Nanobody variants against an Oligoflexus response regulator

The starting design was a 113-residue nanobody (VHH) with no reliably predicted position on its target, a response regulator from Oligoflexus sp. All structures and binding effects described here were computed, and it would take experiments to confirm them.

Target, possibly one domain of the protein: MGRILAVDDSEVILAELQTILKKDGHEVFVAPNGAAGVAMAQQVAPLDVIITDFNMPEMNGVELTQAIKKDSRFSQTSIVMLTTENSTELRKQGLDAGVRVWIVKPVHGESLCKVIGKLLKPKAA

Starting design: QVQLQESGGGLVQAGGSLRLSCAASGNPELLRVMGWYRQAPGKEREFVAAILRSGGAYYADSVKGRFTISRDNAKNTVYLQMNSLKPEDTAVYYCASLGYDYWGQGTQVTVSS

Backbone model:
Amino acid sequence: MGRILAVDDSEVILAELQTILKKDGHEVFVAPNGAAGVAMAQQVAPLDVIITDFNMPEMNGVELTQAIKKDSRFSQTSIVMLTTENSTELRKQGLDAGVRVWIVKPVHGESLCKVIGKLLKPKAA
Amino acid sequence: QVQLQESGGGLVQAGGSLRLSCAASGNPELLRVMGWYRQAPGKEREFVAAILRSGGAYYADSVKGRFTISRDNAKNTVYLQMNSLKPEDTAVYYCASLGYDYWGQGTQVTVSS
Repeated sequence: MGRILAVDDSEVILAELQTILKKDGHEVFVAPNGAAGVAMAQQVAPLDVIITDFNMPEMNGVELTQAIKKDSRFSQTSIVMLTTENSTELRKQGLDAGVRVWIVKPVHGESLCKVIGKLLKPKAA
Repeated sequence: QVQLQESGGGLVQAGGSLRLSCAASGNPELLRVMGWYRQAPGKEREFVAAILRSGGAYYADSVKGRFTISRDNAKNTVYLQMNSLKPEDTAVYYCASLGYDYWGQGTQVTVSS
């Protein structure tokens, strides 16, 4: 059971992510853009995982990652990029900004849930 | 590169109003999403409000309905209108470019009861 925020400018993608992740037992919040994502994160804190697309108008997923990390309440929140974008340069920018996992679309719901499950496990005992 | 300079802070009684300004200069690609954060003594820095270049505005729940963020893209200036101020709004307020690691130096807001 995790608290997950999904950020994507596609209503279809958000609906699919909600369905997949709620079926896997998670509490899911959504936002239609990066700035709304920052505000939603504040509203629903704490969060375990934020899943974001890269290509969003006005604030891309890497910029969203940096905005989220400006708030220390999210220092332990895992950021997952879920995107069609696969350039080496952009993936490095994401890593430098704090993206934990970069997933290139398309991805099966089962594979996404496995990645999320690994991120929700405690790092140290 | 970007430079951000806040102004408009001060001392005000509870229930009063202040308007903060953030003058921005530099690469406009780094100024697309602007916002305000605040840090009270002994507390962590927290999000207050953000505004898109298009004007879409977003707020933390603690300030929604009392604060209004706006921007003038021609002047590269972002504003925070703070109404119905409470003592818990006392903090240093920082202007920021949300997608990048650029901050102003901060302006003190003190709300007396």

Numbering runs sequentially along each chain, without an antibody scheme. Residues belong to the binder unless identified as the target's.

In silico, the first variant, Val33 to Thr in CDR1 with Leu52 to Glu and Tyr59 to Phe in CDR2, raised affinity greatly. The nanobody now had a defined pose, with Thr33 against target Met59, Glu52 against target Ala35 and Glu58, and Phe59 just reaching target Ala39. The gain came despite the nearby negative charges of Glu52 and target Glu58. No mutation could be credited alone, and all three entered the running best.

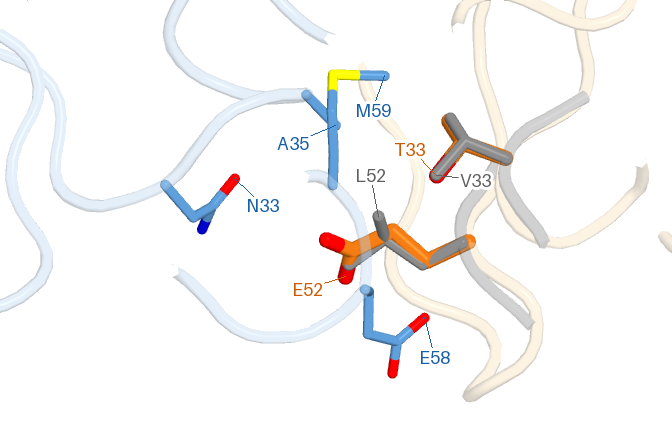
Leu52 to Glu and Val33 to Thr near target Ala35, Glu58 and Met59, with old side chains gray, new ones orange and target residues blue. Each close-up shows one of several predicted models, with close polar atoms joined by dashes; only those that persist from model to model count as bonds in the text.

The binding prediction for Arg32 to Gly, Thr33 to Ala and Tyr58 to Arg was a large loss, with no dependable pose. Arg32 had formed a salt bridge with target Glu63 and a hydrogen bond to the backbone of target Glu58, both beyond glycine's reach. Tyr58 had hydrogen-bonded to target Asn33 and covered target Ala35 and Ala36, a nonpolar patch probably ill suited to arginine.

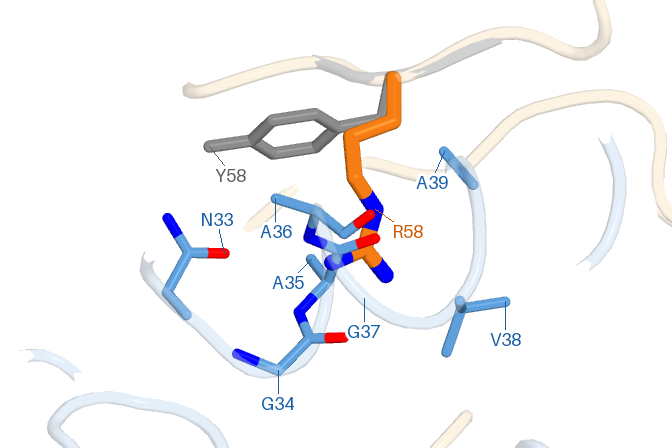
Tyr58 to Arg, laid onto the earlier pose, near target Asn33, Ala35, Ala36 and Ala39.

With Arg32 to Val, Thr33 to Ser and Arg53 to Tyr, the modelled interface was far worse than that of the running best, and its placement became uncertain. Valine could not keep the salt bridge to target Glu63, and serine lacked the methyl group that may have helped Thr33 fit against target Met59. Arg53 had bonded to target Glu58 through its backbone, so its part was harder to judge.

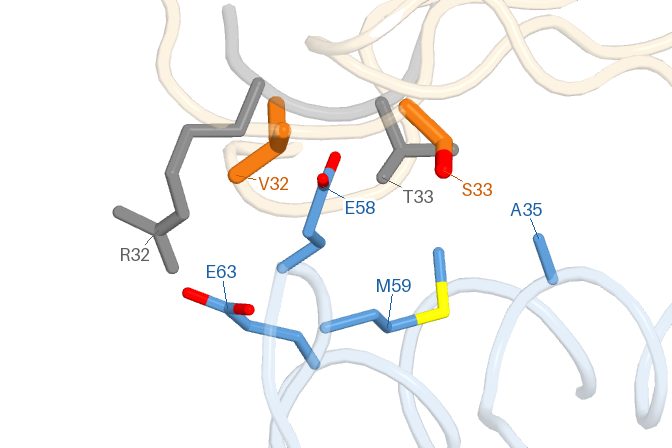
Arg32 to Val and Thr33 to Ser, superimposed on the earlier pose, near target Glu58, Met59 and Glu63.

Arg32 to Lys with Ser54 to Pro yielded a binder expected to grip far less firmly than the running best. No convincing pose emerged. Lysine preserved the positive charge, but proline removed the serine that had hydrogen-bonded to target Glu58. Proline also restricts the backbone and may have distorted CDR2.

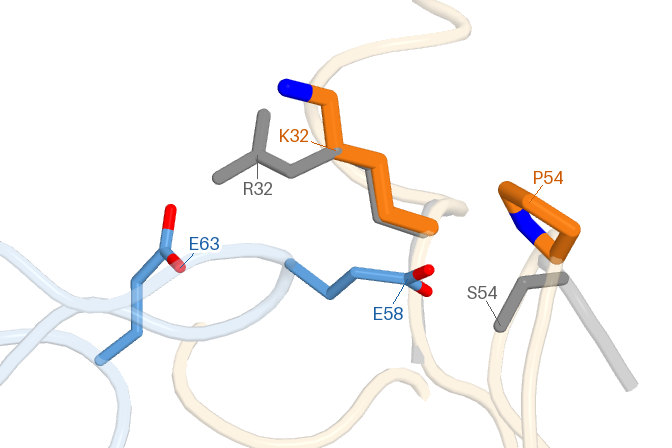
Arg32 to Lys and Ser54 to Pro, placed on the earlier pose, near target Glu58 and Glu63.

Carrying Arg32 to Lys and Gly56 to Lys, the binder formed a stronger predicted interaction and became the running best. Lys32 kept both polar contacts of the arginine and also lay against target Glu58, while Lys56 made no consistent contact. Thr33 gained backbone and side-chain hydrogen bonds to target Glu58. Framework Glu44 exchanged a hydrogen bond to target Ser72 for packing and no longer sat near the like charge of target Asp71. The two mutations were not separated, but the result pointed to proline as the previous variant's problem.

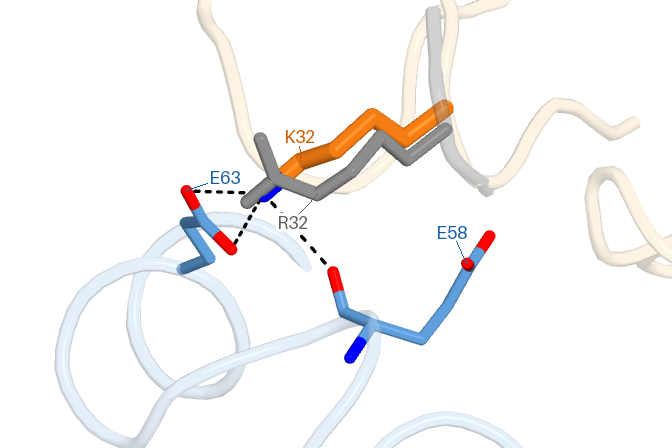
Arg32 to Lys beside target Glu58 and Glu63.

By computation, Thr33 to Lys, Arg53 to Tyr and Ala96 to Leu lowered affinity sharply and left the pose unresolved. They removed the Thr33 hydroxyl that bonded to target Glu58, along with the salt bridge Arg53 now made to that residue. Ala96 in CDR3 had rested against target Lys70, where leucine may have been too bulky.

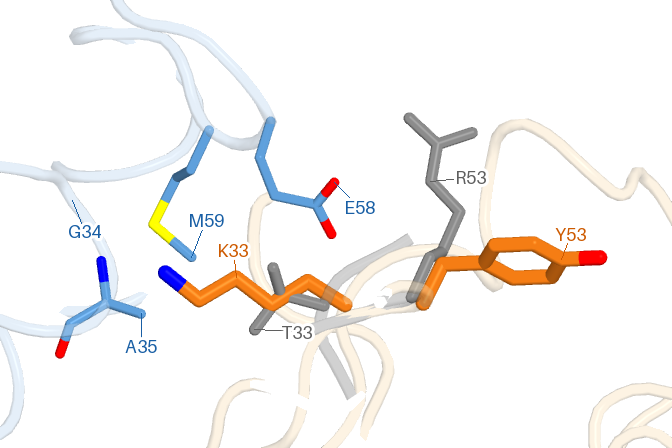
Thr33 to Lys and Arg53 to Tyr, laid onto the earlier pose, near target Ala35, Glu58 and Met59.

For Arg53 to Tyr with Ser97 to Trp, the predicted effect on binding was a large loss. The nanobody could not be placed reliably, and tyrosine again removed a positive partner for target Glu58. Ser97 had bonded to target Lys70 through its backbone, so any harm from tryptophan may have come indirectly, through the shape of CDR3.

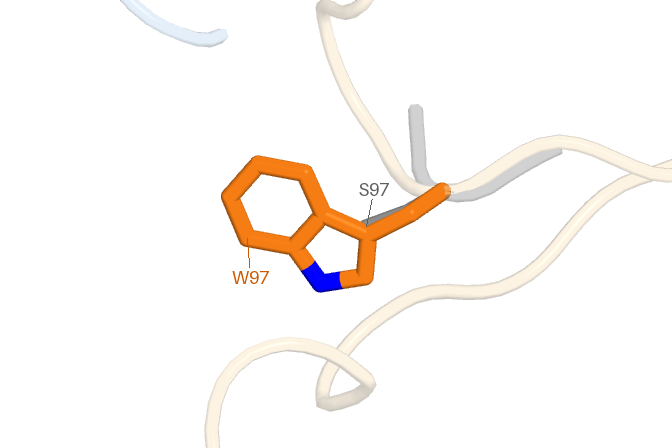
Ser97 to Trp, superimposed on the earlier pose, with no target residue close enough to draw.

The interface computed for Lys56 to Phe, Gly99 to Ser and Tyr102 to Ile was far poorer than that of the running best, with no settled pose. The old contacts did not explain this: Lys56 had no steady partner, Gly99 only grazed target Glu63 and Gln66, and Tyr102 scarcely reached target Lys70. A change in loop conformation was one possibility.

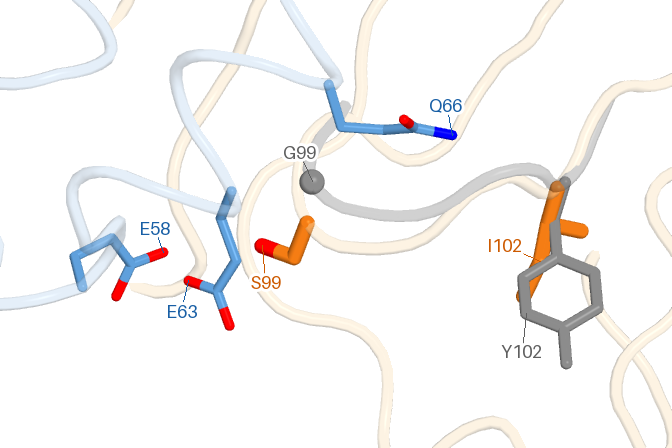
Gly99 to Ser and Tyr102 to Ile, placed on the earlier pose, with target Glu58, Glu63 and Gln66.

Lys32 to Arg, Arg53 to Lys and Ser97 to Asp gave a binder predicted to hold the target much more loosely, in no clear orientation. Arginine at 32 had supported a pose earlier, which made the other two mutations likelier causes. Lysine might not have reproduced the geometry of the Arg53 salt bridge to target Glu58, and aspartate might have disturbed the backbone that met target Lys70.

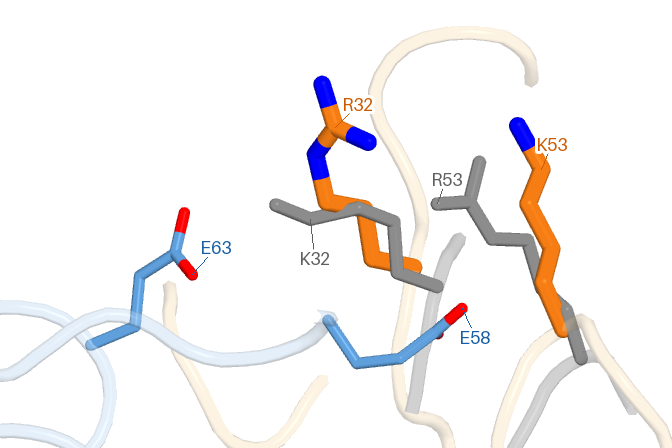
Lys32 to Arg and Arg53 to Lys with target Glu58 and Glu63.

With Lys32 to His alone, the modelled interaction was far weaker than that of the running best, and the pose became unreliable. Lys32 had linked the backbone of target Glu58 to the carboxylate of target Glu63. Histidine is shorter and mostly uncharged at neutral pH, suggesting that this position needed the reach and charge shared by lysine and arginine.

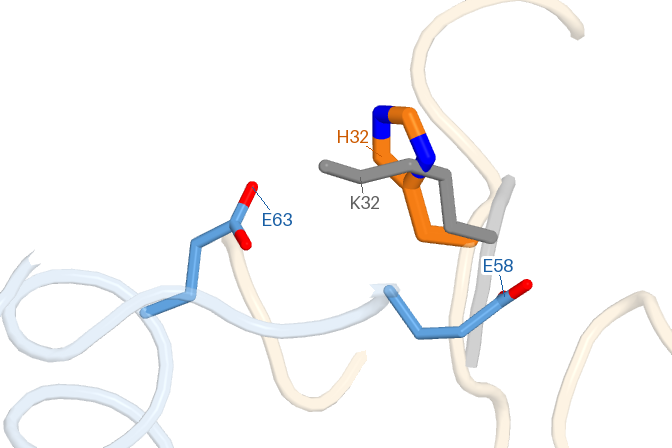
Lys32 to His with target Glu58 and Glu63.

In silico, Tyr58 to Glu reduced affinity greatly, leaving no trustworthy pose. The tyrosine ring had lain over target Ala35 and Ala36 on a helix. Glutamate offered those methyl groups less nonpolar surface and brought a charge that is costly to bury, a plausible reason for the loss.

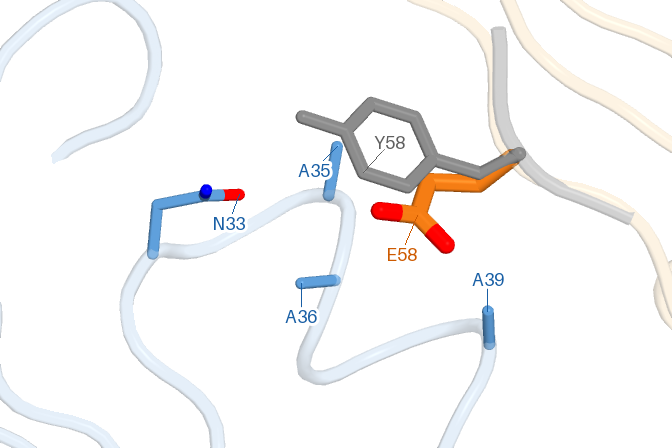
Tyr58 to Glu, laid onto the earlier pose, near target Asn33, Ala35, Ala36 and Ala39.

The binding prediction for Tyr100 to Leu in CDR3 was a large loss, although a defined pose remained. Tyr100 had both packed against and hydrogen-bonded to target Glu63, and leucine did neither. Its backbone bond to target Lys70 survived, and Leu98 gained another to the same residue, apparently too little to compensate.

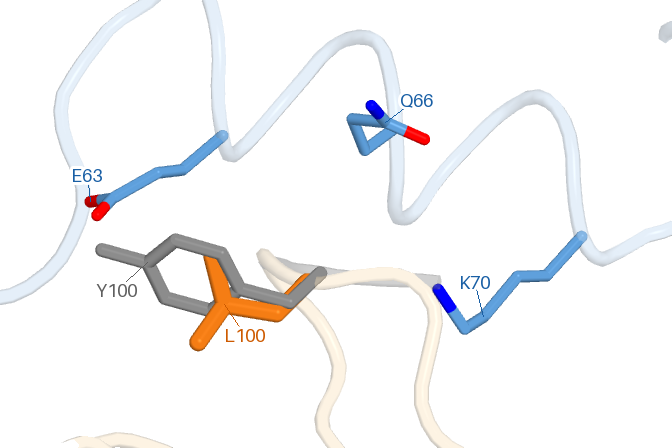
Tyr100 to Leu near target Glu63, Gln66 and Lys70.

With Tyr100 to Phe, the modelled interface was better than that of the running best, and the mutation was carried forward. Phenylalanine gave up the hydrogen bond to target Glu63 but kept the packing there, as well as the backbone bond to target Lys70. Leu98 gained the same bond as in the leucine variant, so that alone could not explain the improvement. Together, the two variants suggested that the aromatic ring mattered and the hydroxyl was dispensable.

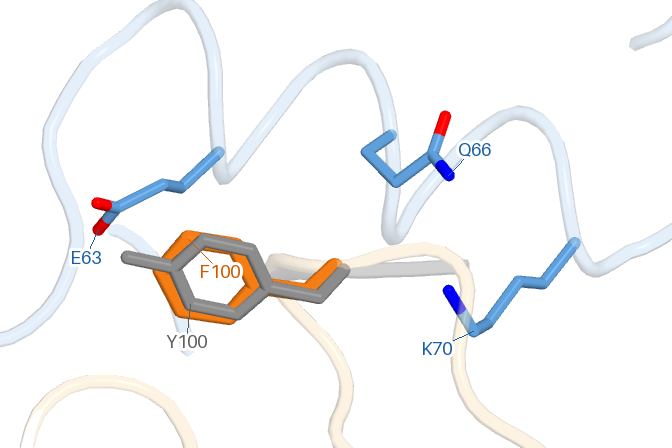
Tyr100 to Phe near target Glu63, Gln66 and Lys70.

Gly99 to Asn with Phe100 to Leu produced a binder expected to grip far less firmly, with no assured placement. Leucine again took away the ring beside target Glu63. Gly99 had made only glancing contact, but since leucine at 100 had previously allowed a pose, replacing this flexible glycine probably added to the damage.

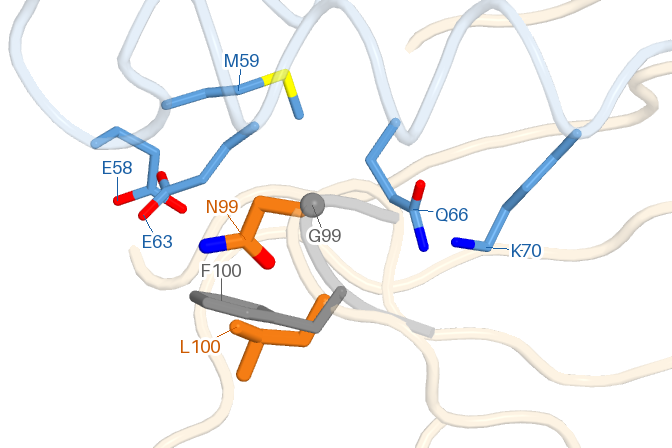
Phe100 to Leu and Gly99 to Asn, superimposed on the earlier pose, near target Met59, Glu63, Gln66 and Lys70.

Carrying Tyr58 to Phe, Leu98 to Gln and Phe100 to Leu, the binder had a far weaker predicted interaction and an undetermined pose. Leu98 had nestled against target Met59 and Ala67, nonpolar neighbours likely to suit glutamine poorly. With the ring at 100 also gone, the result said little about whether Tyr58 needed its hydroxyl.

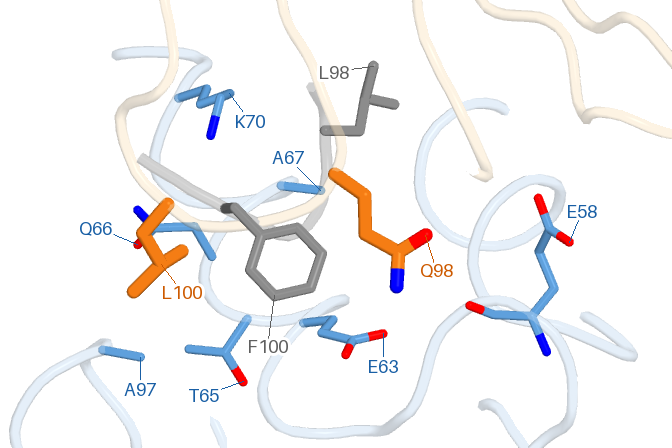
Leu98 to Gln and Phe100 to Leu, placed on the earlier pose, near target Glu63, Gln66, Ala67 and Lys70.

By computation, Glu52 to Gln, Arg53 to Val and Tyr58 to Lys lowered affinity steeply, and no credible pose remained. Glutamine could in principle have kept the packing of Glu52 against target Ala35 and Glu58. Valine, however, could not form a salt bridge with target Glu58, and lysine replaced the ring covering target Ala35, Ala36 and Ala39 with a flexible, charged chain.

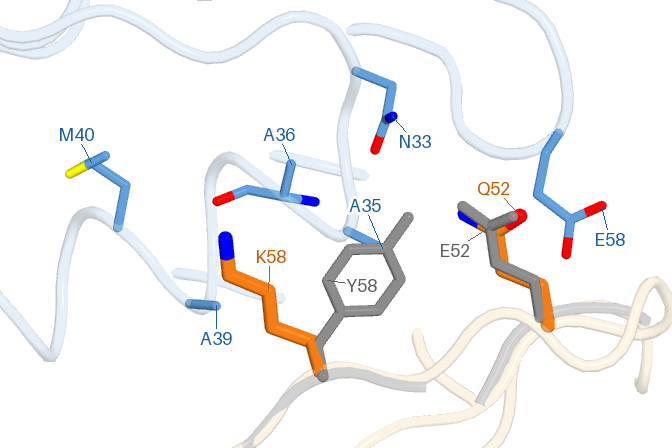
Tyr58 to Lys and Glu52 to Gln, laid onto the earlier pose, near target Ala35, Ala36, Ala39 and Glu58.

For Ala96 to Thr, Leu98 to Ala and Asp101 to Tyr, the predicted change in binding was a large loss, with the pose in doubt. Alanine was probably too short to fill the space Leu98 had occupied against target Met59 and Ala67. Ala96 had packed against target Lys70 and Asp101 had brushed target Gln66 and Lys70, so their larger replacements may also have contributed.

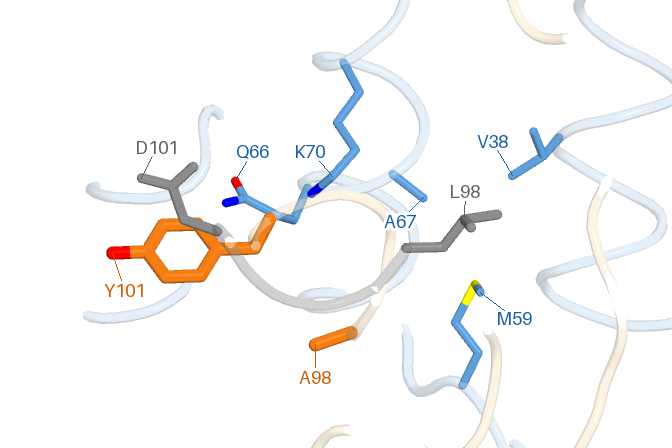
Leu98 to Ala and Asp101 to Tyr, superimposed on the earlier pose, near target Met59, Gln66, Ala67 and Lys70.

The best design overall combined Arg32 to Lys, Val33 to Thr, Leu52 to Glu, Gly56 to Lys, Tyr59 to Phe and Tyr100 to Phe. It had a confidently modelled interface and was predicted to bind far better than the start.

Final design: QVQLQESGGGLVQAGGSLRLSCAASGNPELLKTMGWYRQAPGKEREFVAAIERSGKAYFADSVKGRFTISRDNAKNTVYLQMNSLKPEDTAVYYCASLGFDYWGQGTQVTVSS

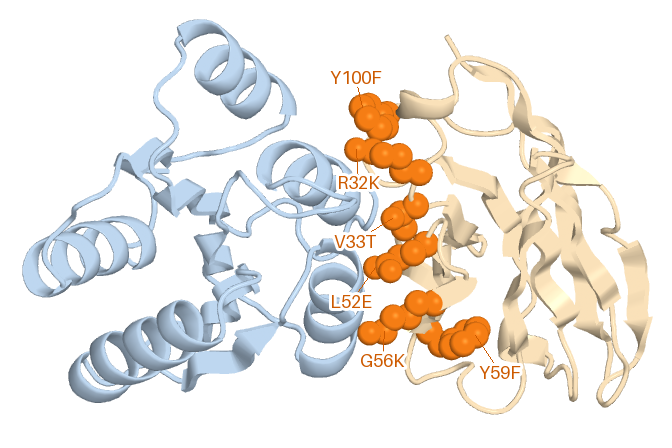
The whole final complex, with the target pale blue, the binder pale orange and side chains that differ from the start as orange spheres.

Overall, the predictions favored long, positive side chains facing target Glu58 and Glu63, supplied by Lys32 and Arg53, with a small hydrogen-bonding Thr33 beside target Glu58 and Met59. They also favored nonpolar packing at three places: the Tyr58 ring over target Ala35, Ala36 and Ala39, Leu98 against target Met59 and Ala67, and an aromatic ring at 100, preferably phenylalanine, against target Glu63. The evidence was clearest at 32, 58 and 100, where mutations were tested alone.

The favored pose also surrounded target Lys70 with backbone hydrogen bonds from Ser97, Leu98 and Phe100 and packing from Ala96 and Trp103. Framework residues, never varied, extended the interface: Tyr37, Glu44, Arg45 and Phe47 met the target stretch from Lys70 to Arg73, and Ala60 and Asp61 met target Gln42.

The predictions argued against removing the positive charge at 32, putting a charge at 58, or using leucine at 100. Less directly, from combined mutations, they favored keeping Arg53, Leu98 and Gly99, leaving 33, 96 and 97 small, and avoiding proline at 54.